Q: What surface does the binder cover? The target is an N-acetyltransferase from Mycoplasmatota, possibly a single domain: MTDIIKTGNMFHIDSNDKTVAKITYFFEKDDVIVIDHTIVSPELRGQSIAKKLLNTVVEFARENNFKIIPVCSYAVAKLENNDEYSDILYQN
The starting nanobody, numbered sequentially like the target: EVQLQASGGGLVQAGGSLRLSCAASRSLLGAPYMGWYRQAPGKQRELVASILKRGRSYYPDSVKGRFAISRDNAENTVYLQMNSLKPEDTAVYYCNTFDVDSGDFWGQGTQVTVSS

This is the structural model for those sequences.
């Protein structure tokens, strides 16, 4: 089982004391987060890890009433123009 | 082989302008994301501009209206035009490219110093 851990503004998966997958964010406003990186190591490919990380950030945003600005290419591709996420996408 | 080459930093008075550039090697051609980050002493590294392959850009509020990012996909180069510079913009500036499946690449930093 692959455990996703939160350290600061990063959700990540570690293996042998190394981070092997991560999604990072930072606050633009008190209730608006910006997803700027999503990275998955080659050994984890084929396991939908980037999707699991993104879903974790989305749930985190919903639980805290945060809105999301997707900036990294993966987050943009998955979240924008998708009615499933209209509740948490930041409207400028 | 150097994969990312950042240049254009220097010393400038407040209100001035600088243009940074970062050329990525051909092995990084077509990168879906290119970004500029900065880090001042004792602070966390922060994003100041990003641009996607198709030209979509993002700026945090702290630099919006003052900084402009652009990319030349044919030359695999990203630029950061910094206008109306403030002492608070003093930092080492880093260029970055990544792809979710291919990895994360950072250039060596270029120092920008804005004097009052």
């Amino acid at each position: 089982m692959t455990d996703i851990i939160k350290t600061g503004n990063m959700f990540h998966i570690d293996s042998n004391d190394k981070t092997v997958a991560k999604i990072t964010y930072f606050f633009e406003k008190d209730d608006v987060i910006v997803i700027d990186h999503t990275i998955v190591s080659p050994e984890l490919r084929g396991q939908s890890i980037a999707k699991k990380l993104l879903n974790t950030v989305v749930e985190f945003a919903r639980e805290n009433n945060f809105k999301i600005i997707p900036v990294c290419s993966y987050a943009v591709a998955k979240l924008e123009n998708n009615d499933e996420y209209s509740d948490i996408l930041y409207q400028n | 082989e150097v994969q990312l080459q950042a240049s254009g930093g220097g010393l400038v008075q407040a209100g001035g302008s600088l243009r940074l550039s970062c050329a990525a090697s051909r092995s990084l051609l077509g990168a879906p994301y290119m970004g500029w980050y900065r880090q001042a002493p004792g602070k966390q590294r922060e994003l100041v501009a990003s641009i996607l392959k198709r030209g979509r850009s993002y700026y945090p509020d702290s630099v919006k209206g003052r900084f402009a990012i652009s990319r030349d996909n044919a030359e695999n180069t990203v630029y950061l035009q910094m206008n109306s510079l403030k002492p608070e913009d003093t930092a080492v500036y880093y260029c970055n490219t990544f792809d979710v499946d291919s990895g994360d690449f950072w250039g060596q930093g270029t120092q920008v110093t804005v004097s009052s």

A: Mainly the target's strands, around Phe26, Glu28 and Asp36 to Val40, plus the stretch from Ile69 to Glu80. All structures and binding effects here are computed, not measured.

Q: Does the mutant with tryptophan in place of both Leu52 and Asp104 of the nanobody tend to improve or spoil binding?

A: It is predicted to spoil it badly. Leu52, in CDR2, rests against the target's Ser73 and Val76, and Asp104, in CDR3, against its Ile39. The mutant finds no reliable pose, perhaps because of the added bulk.

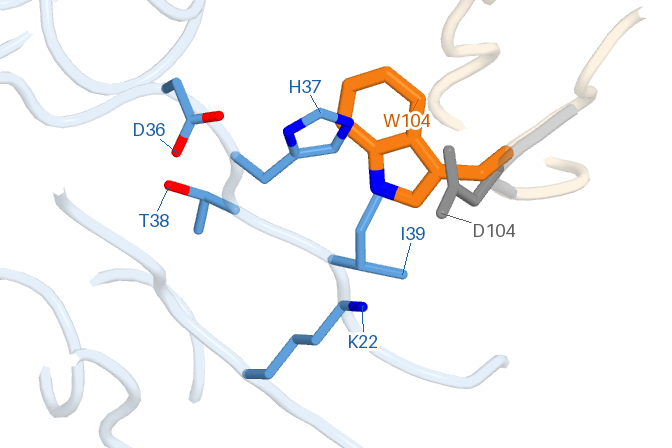
Tryptophan in place of Asp104, overlaid on the earlier pose near target Lys22, His37 and Ile39, with the old side chain gray, the new orange and the target blue. The close-ups each come from a single predicted structure, whose polar contacts are dashed; only those that persist from model to model count as bonds in the text.

Q: Does alanine in place of Pro32, with phenylalanine in place of Leu52, hurt binding?

A: Yes, severely, by prediction. Pro32, in CDR1, only grazes the target's Ser73, which Leu52 also meets. With no dependable pose, either a looser loop or the larger ring could be responsible.

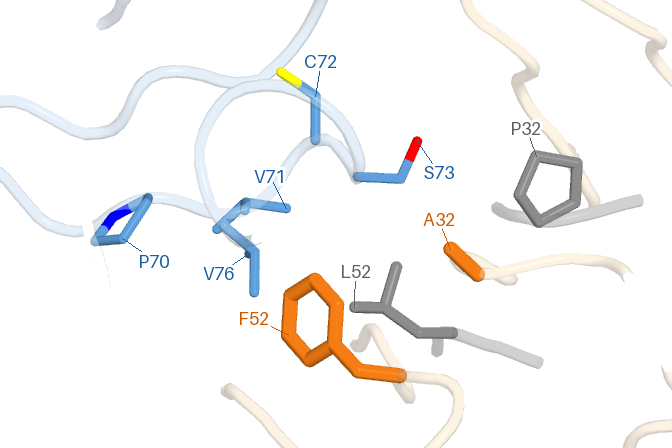
Alanine in place of Pro32 and phenylalanine in place of Leu52, near target Ser73 and Val76.

Q: Summarise the consequence of aspartate in place of Pro32 and phenylalanine in place of Val100.

A: Greatly enhanced predicted binding, making this the current lead. Asp32 hydrogen-bonds to the target's Ser73. In CDR3, Phe100 keeps valine's contact with target Thr38 and backbone hydrogen bond to Val40, while its ring reaches Val40, Ala50 and Tyr74, plausibly filling a hydrophobic hollow. Binder Asp104 also gains a salt bridge to target Lys22. Neither replacement can be credited alone.

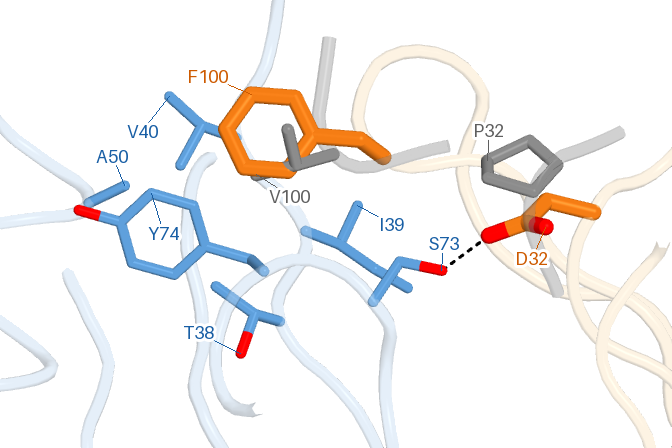
Aspartate in place of Pro32 and phenylalanine in place of Val100, with target Val40, Ala50, Ser73 and Tyr74.

Q: Is binding improved or spoiled by leucine in place of both Tyr58 and Gly103?

A: Badly spoiled, the model suggests, with no trustworthy pose. Tyr58, in CDR2, hydrogen-bonds to the target's Glu28 and lies against Val34, Ile69 and Val71. Leucine cannot make that bond, and may also crowd CDR3, where Gly103 skims target Ile39.

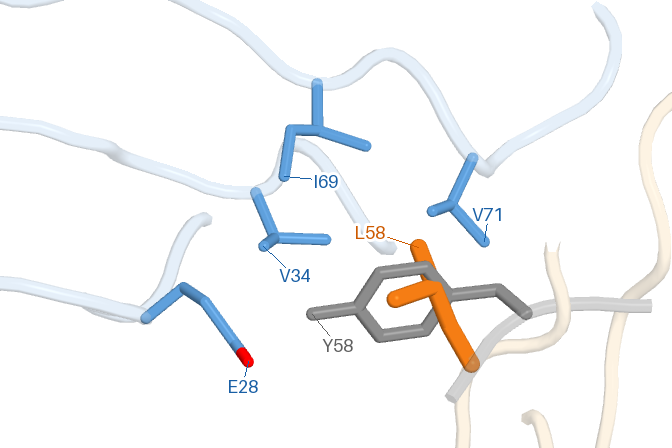
Leucine in place of Tyr58, with target Glu28, Val34, Ile69 and Val71.

Q: Does binding suffer with leucine in place of Asp32 and asparagine in place of Tyr33?

A: Yes, predicted binding falls steeply, and no convincing pose emerges. Leucine cannot keep Asp32's hydrogen bond to target Ser73, and asparagine removes a CDR1 ring that brushes target Asp36, His37 and Val71.

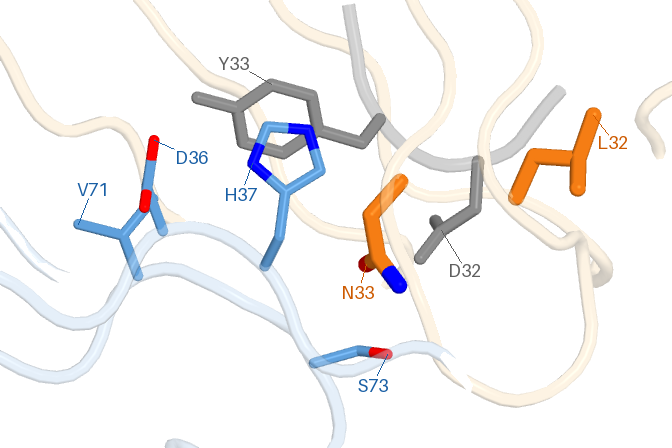
Leucine in place of Asp32 and asparagine in place of Tyr33, near target Asp36, His37 and Ser73.

Q: Summarise the effect of histidine in place of Phe98, in CDR3.

A: Reduced predicted binding. Both rings lie against the target's His37 and Ile39, and histidine adds a hydrogen bond to the backbone of target Asp36. That bond may not repay the cost of burying a polar group.

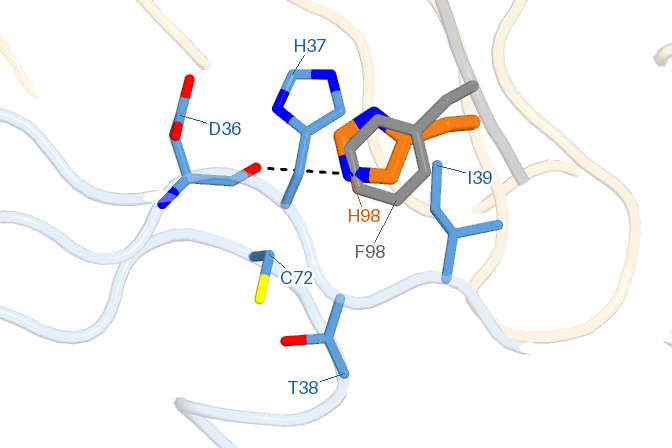
Histidine in place of Phe98, with target Asp36, His37 and Ile39.

Q: Does asparagine in place of Asp101 tend to improve or spoil binding?

A: Neither, it seems from the prediction, so the current lead stays. This CDR3 position still touches the target's Pro42 but loses its salt bridge to the target's Arg45, suggesting that the charge pair contributes little.

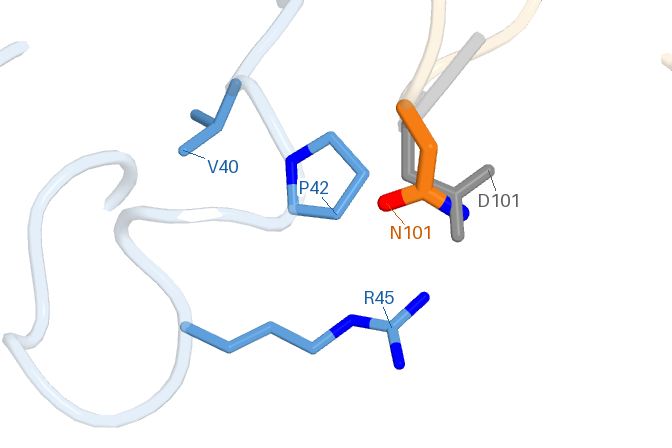
Asparagine in place of Asp101, near target Pro42 and Arg45.

Q: Does leucine in place of Tyr33, with valine in place of Gly103, hurt?

A: Yes, computed binding drops sharply, with no reliable pose. Both original residues touch the target only lightly, so contacts explain little; they may instead support the shape of their loops.

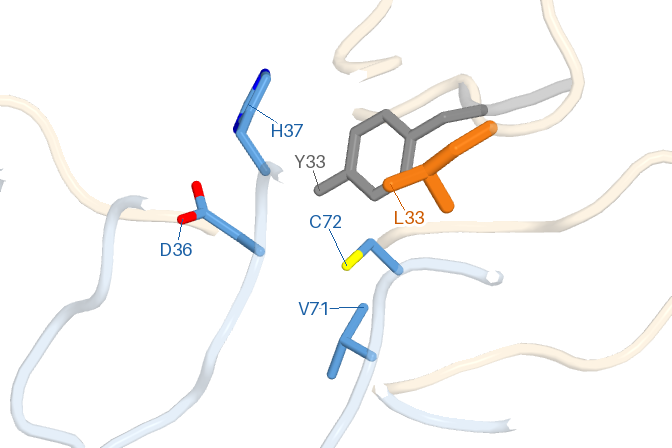
Leucine in place of Tyr33, overlaid on the earlier pose near target Asp36, His37 and Val71.

Q: Sum up lysine in place of Tyr33 with serine in place of Phe98.

A: Greatly reduced predicted binding. Lys33 reaches the target's Cys72, but Ser98 scarcely meets its His37 and Ile39, where phenylalanine fits closely. Hydrogen bonds from binder Asp32 to target Ser73 and binder Asn96 to target His37 also disappear.

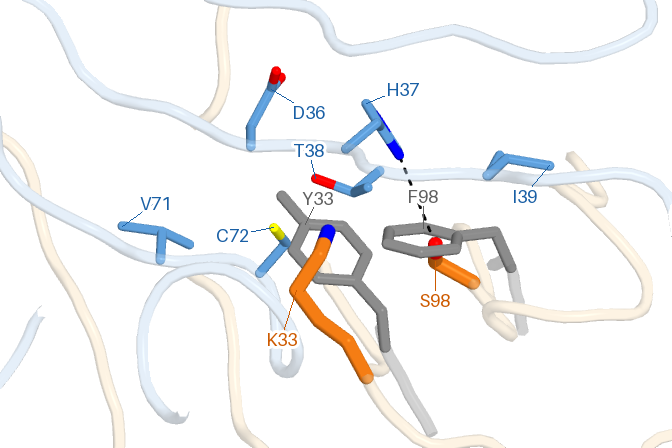
Lysine in place of Tyr33 and serine in place of Phe98, near target His37, Ile39 and Cys72.

Q: Do arginine in place of Tyr58 and tyrosine in place of Phe98 improve or spoil binding?

A: They are expected to spoil it badly, leaving no credible pose. Arginine could pair with the target's Glu28 but probably suits its hydrophobic Val34, Ile69 and Val71 less than a ring does. Tyr98 also brings a hydroxyl that may need accommodating near target His37.

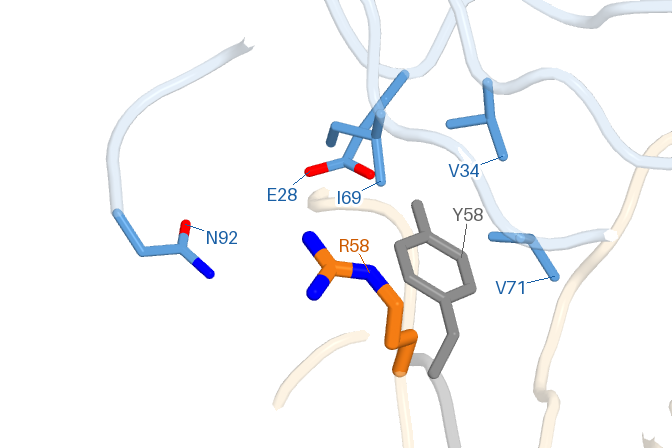
Arginine in place of Tyr58, with target Glu28, Val34, Ile69 and Val71.

Q: Does histidine in place of Tyr33, with threonine in place of Leu52, weaken binding?

A: Yes, greatly, in the model. His33 settles against the target's Val71, but the shorter Thr52 hardly reaches its Ser73, and binder Asp32 loses its hydrogen bond there. Weaker contact around that serine may explain the drop.

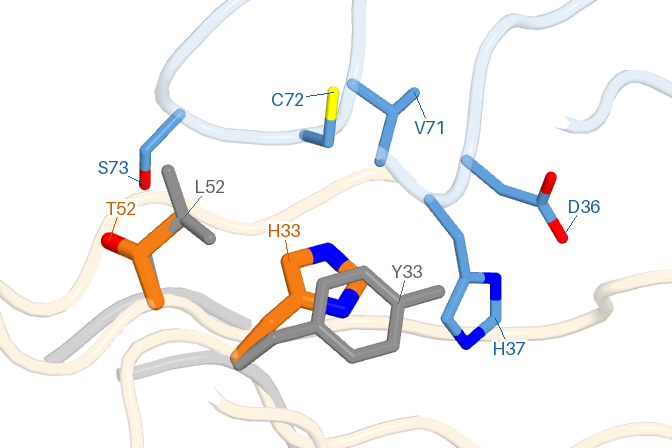
Histidine in place of Tyr33 and threonine in place of Leu52, near target Val71 and Ser73.

Q: Summarise the consequence of alanine in place of Phe98.

A: Enhanced predicted binding, and this becomes the current lead. Alanine still touches the target's His37 but gives up Ile39, while binder Tyr33 now rests against target Asp36. A small nonpolar group may let neighbours settle without burying polar atoms.

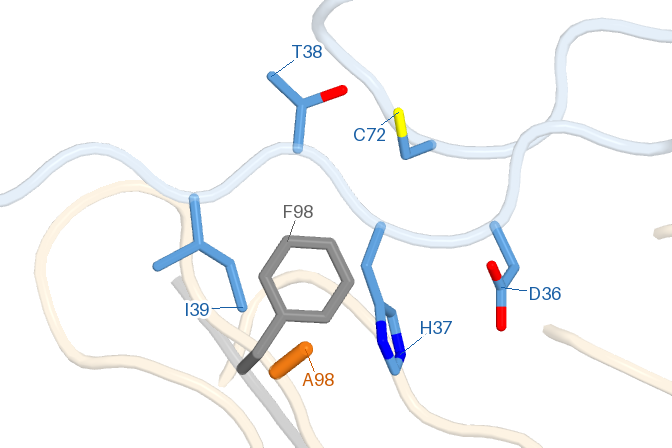
Alanine in place of Phe98, with target Asp36, His37 and Ile39.

Q: Does histidine in place of Leu52 tend to improve or spoil binding?

A: It is predicted to spoil it badly. Leucine's packing against the target's Ser73 gives way to a hydrogen bond with the backbone of its Val71, and binder Tyr33 loses target Asp36. Leucine's shape and nonpolar character seem to matter more than that bond.

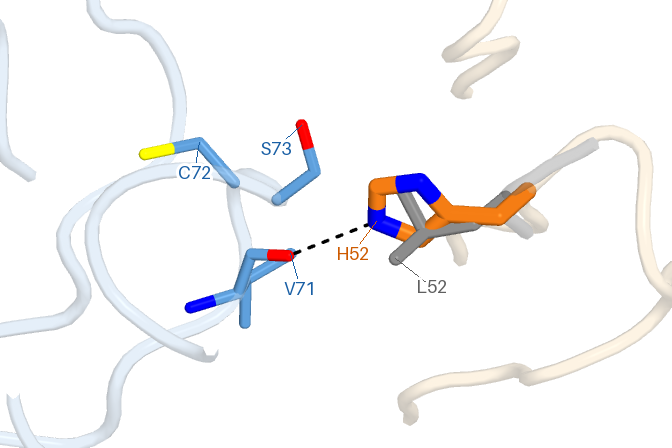
Histidine in place of Leu52, with target Val71, Cys72 and Ser73.

Q: Do threonine in place of Ala98 and tryptophan in place of Phe100 hurt?

A: Yes, modelled binding is far weaker. Thr98 adds a hydrogen bond to the target's His37, and Trp100 meets the same residues as phenylalanine, but binder Tyr33 shifts from target Asp36 and His37 to Cys72. Either larger side chain might disturb the fit.

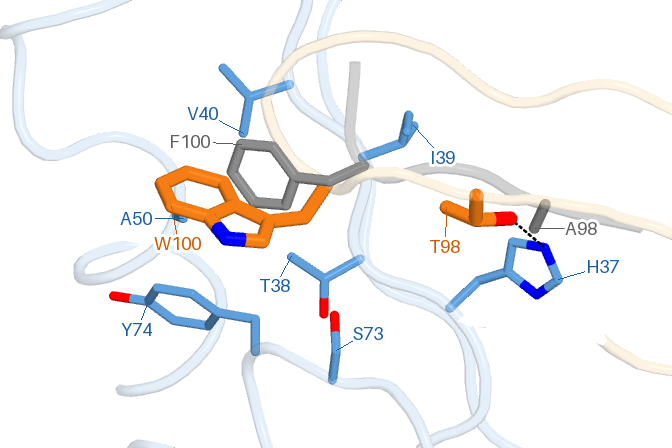
Threonine in place of Ala98 and tryptophan in place of Phe100, with target His37, Val40, Ala50 and Tyr74.

Q: Sum up phenylalanine in place of Ala31 with threonine in place of Ser57.

A: Enhanced predicted binding, so both enter the current lead. Neither position, in CDR1 and CDR2 respectively, contacts the target steadily before or after. In the framework, Tyr37 gains packing against target Asp36, and Leu47 against target Val34. The benefit is presumably indirect, and its source unclear.

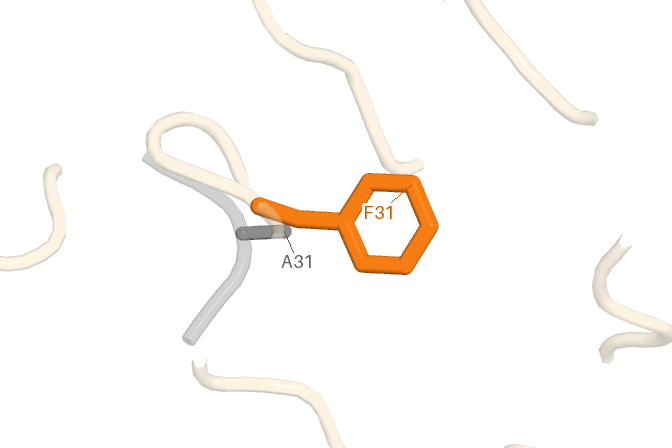
Phenylalanine in place of Ala31, with no target residue close enough to draw.

Q: Does glutamine in place of both Asp32 and Ala98 improve or spoil binding?

A: It spoils predicted binding badly. Gln32 loses the hydrogen bond to the target's Ser73. Gln98 bonds to target His37 and the Asp36 backbone, yet binder Tyr33 leaves both residues. Again, new hydrogen bonds at position 98 accompany a poorer result.

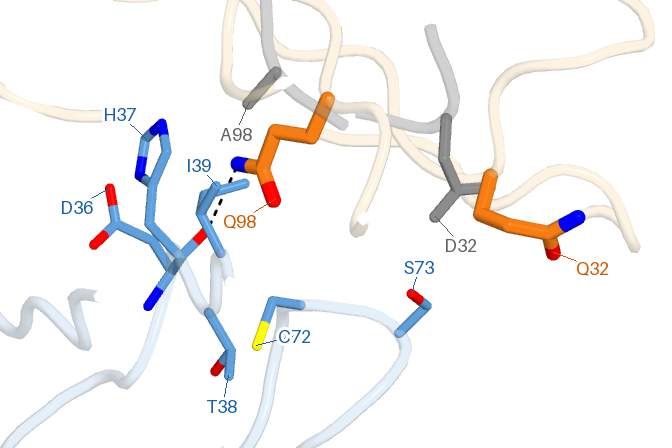
Glutamine in place of Asp32 and Ala98, near target Asp36, His37 and Ser73.

Q: Which design is best overall?

A: The one carrying Phe31, Asp32, Thr57, Ala98 and Phe100, with a confidently modelled interface and far better predicted binding than the start: EVQLQASGGGLVQAGGSLRLSCAASRSLLGFDYMGWYRQAPGKQRELVASILKRGRTYYPDSVKGRFAISRDNAENTVYLQMNSLKPEDTAVYYCNTADFDSGDFWGQGTQVTVSS

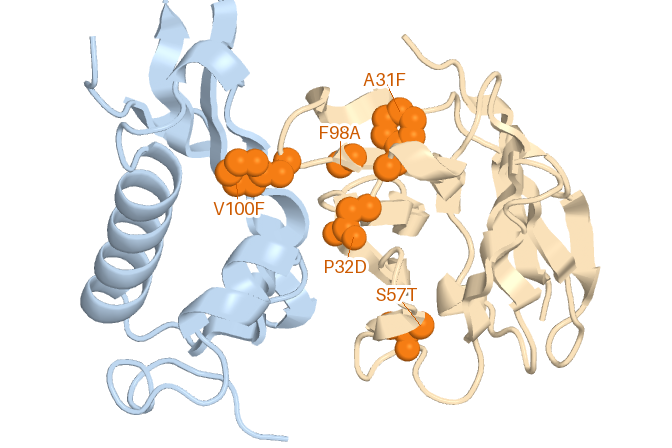
The final complex, target pale blue and binder pale orange, with side chains that differ from the start as orange spheres.

Q: What does this target want from a binder?

A: The predictions favor phenylalanine at binder position 100, against target Val40, Ala50 and Tyr74, together with aspartate at 32, bonding to target Ser73. They favor leucine at 52 beside that serine, and small, nonpolar alanine at 98 against target His37. Tyr58, spanning the target's Glu28 and a hydrophobic patch, and Tyr33 look worth keeping, though both are replaced only alongside other changes. Phe31 and Thr57 help as a pair, while Asp101's charge appears dispensable.

The predictions disfavor polar side chains at 98 and histidine at 52, even when they add hydrogen bonds. Paired replacements also argue, less directly, against large rings at 52 and enlarging Gly103.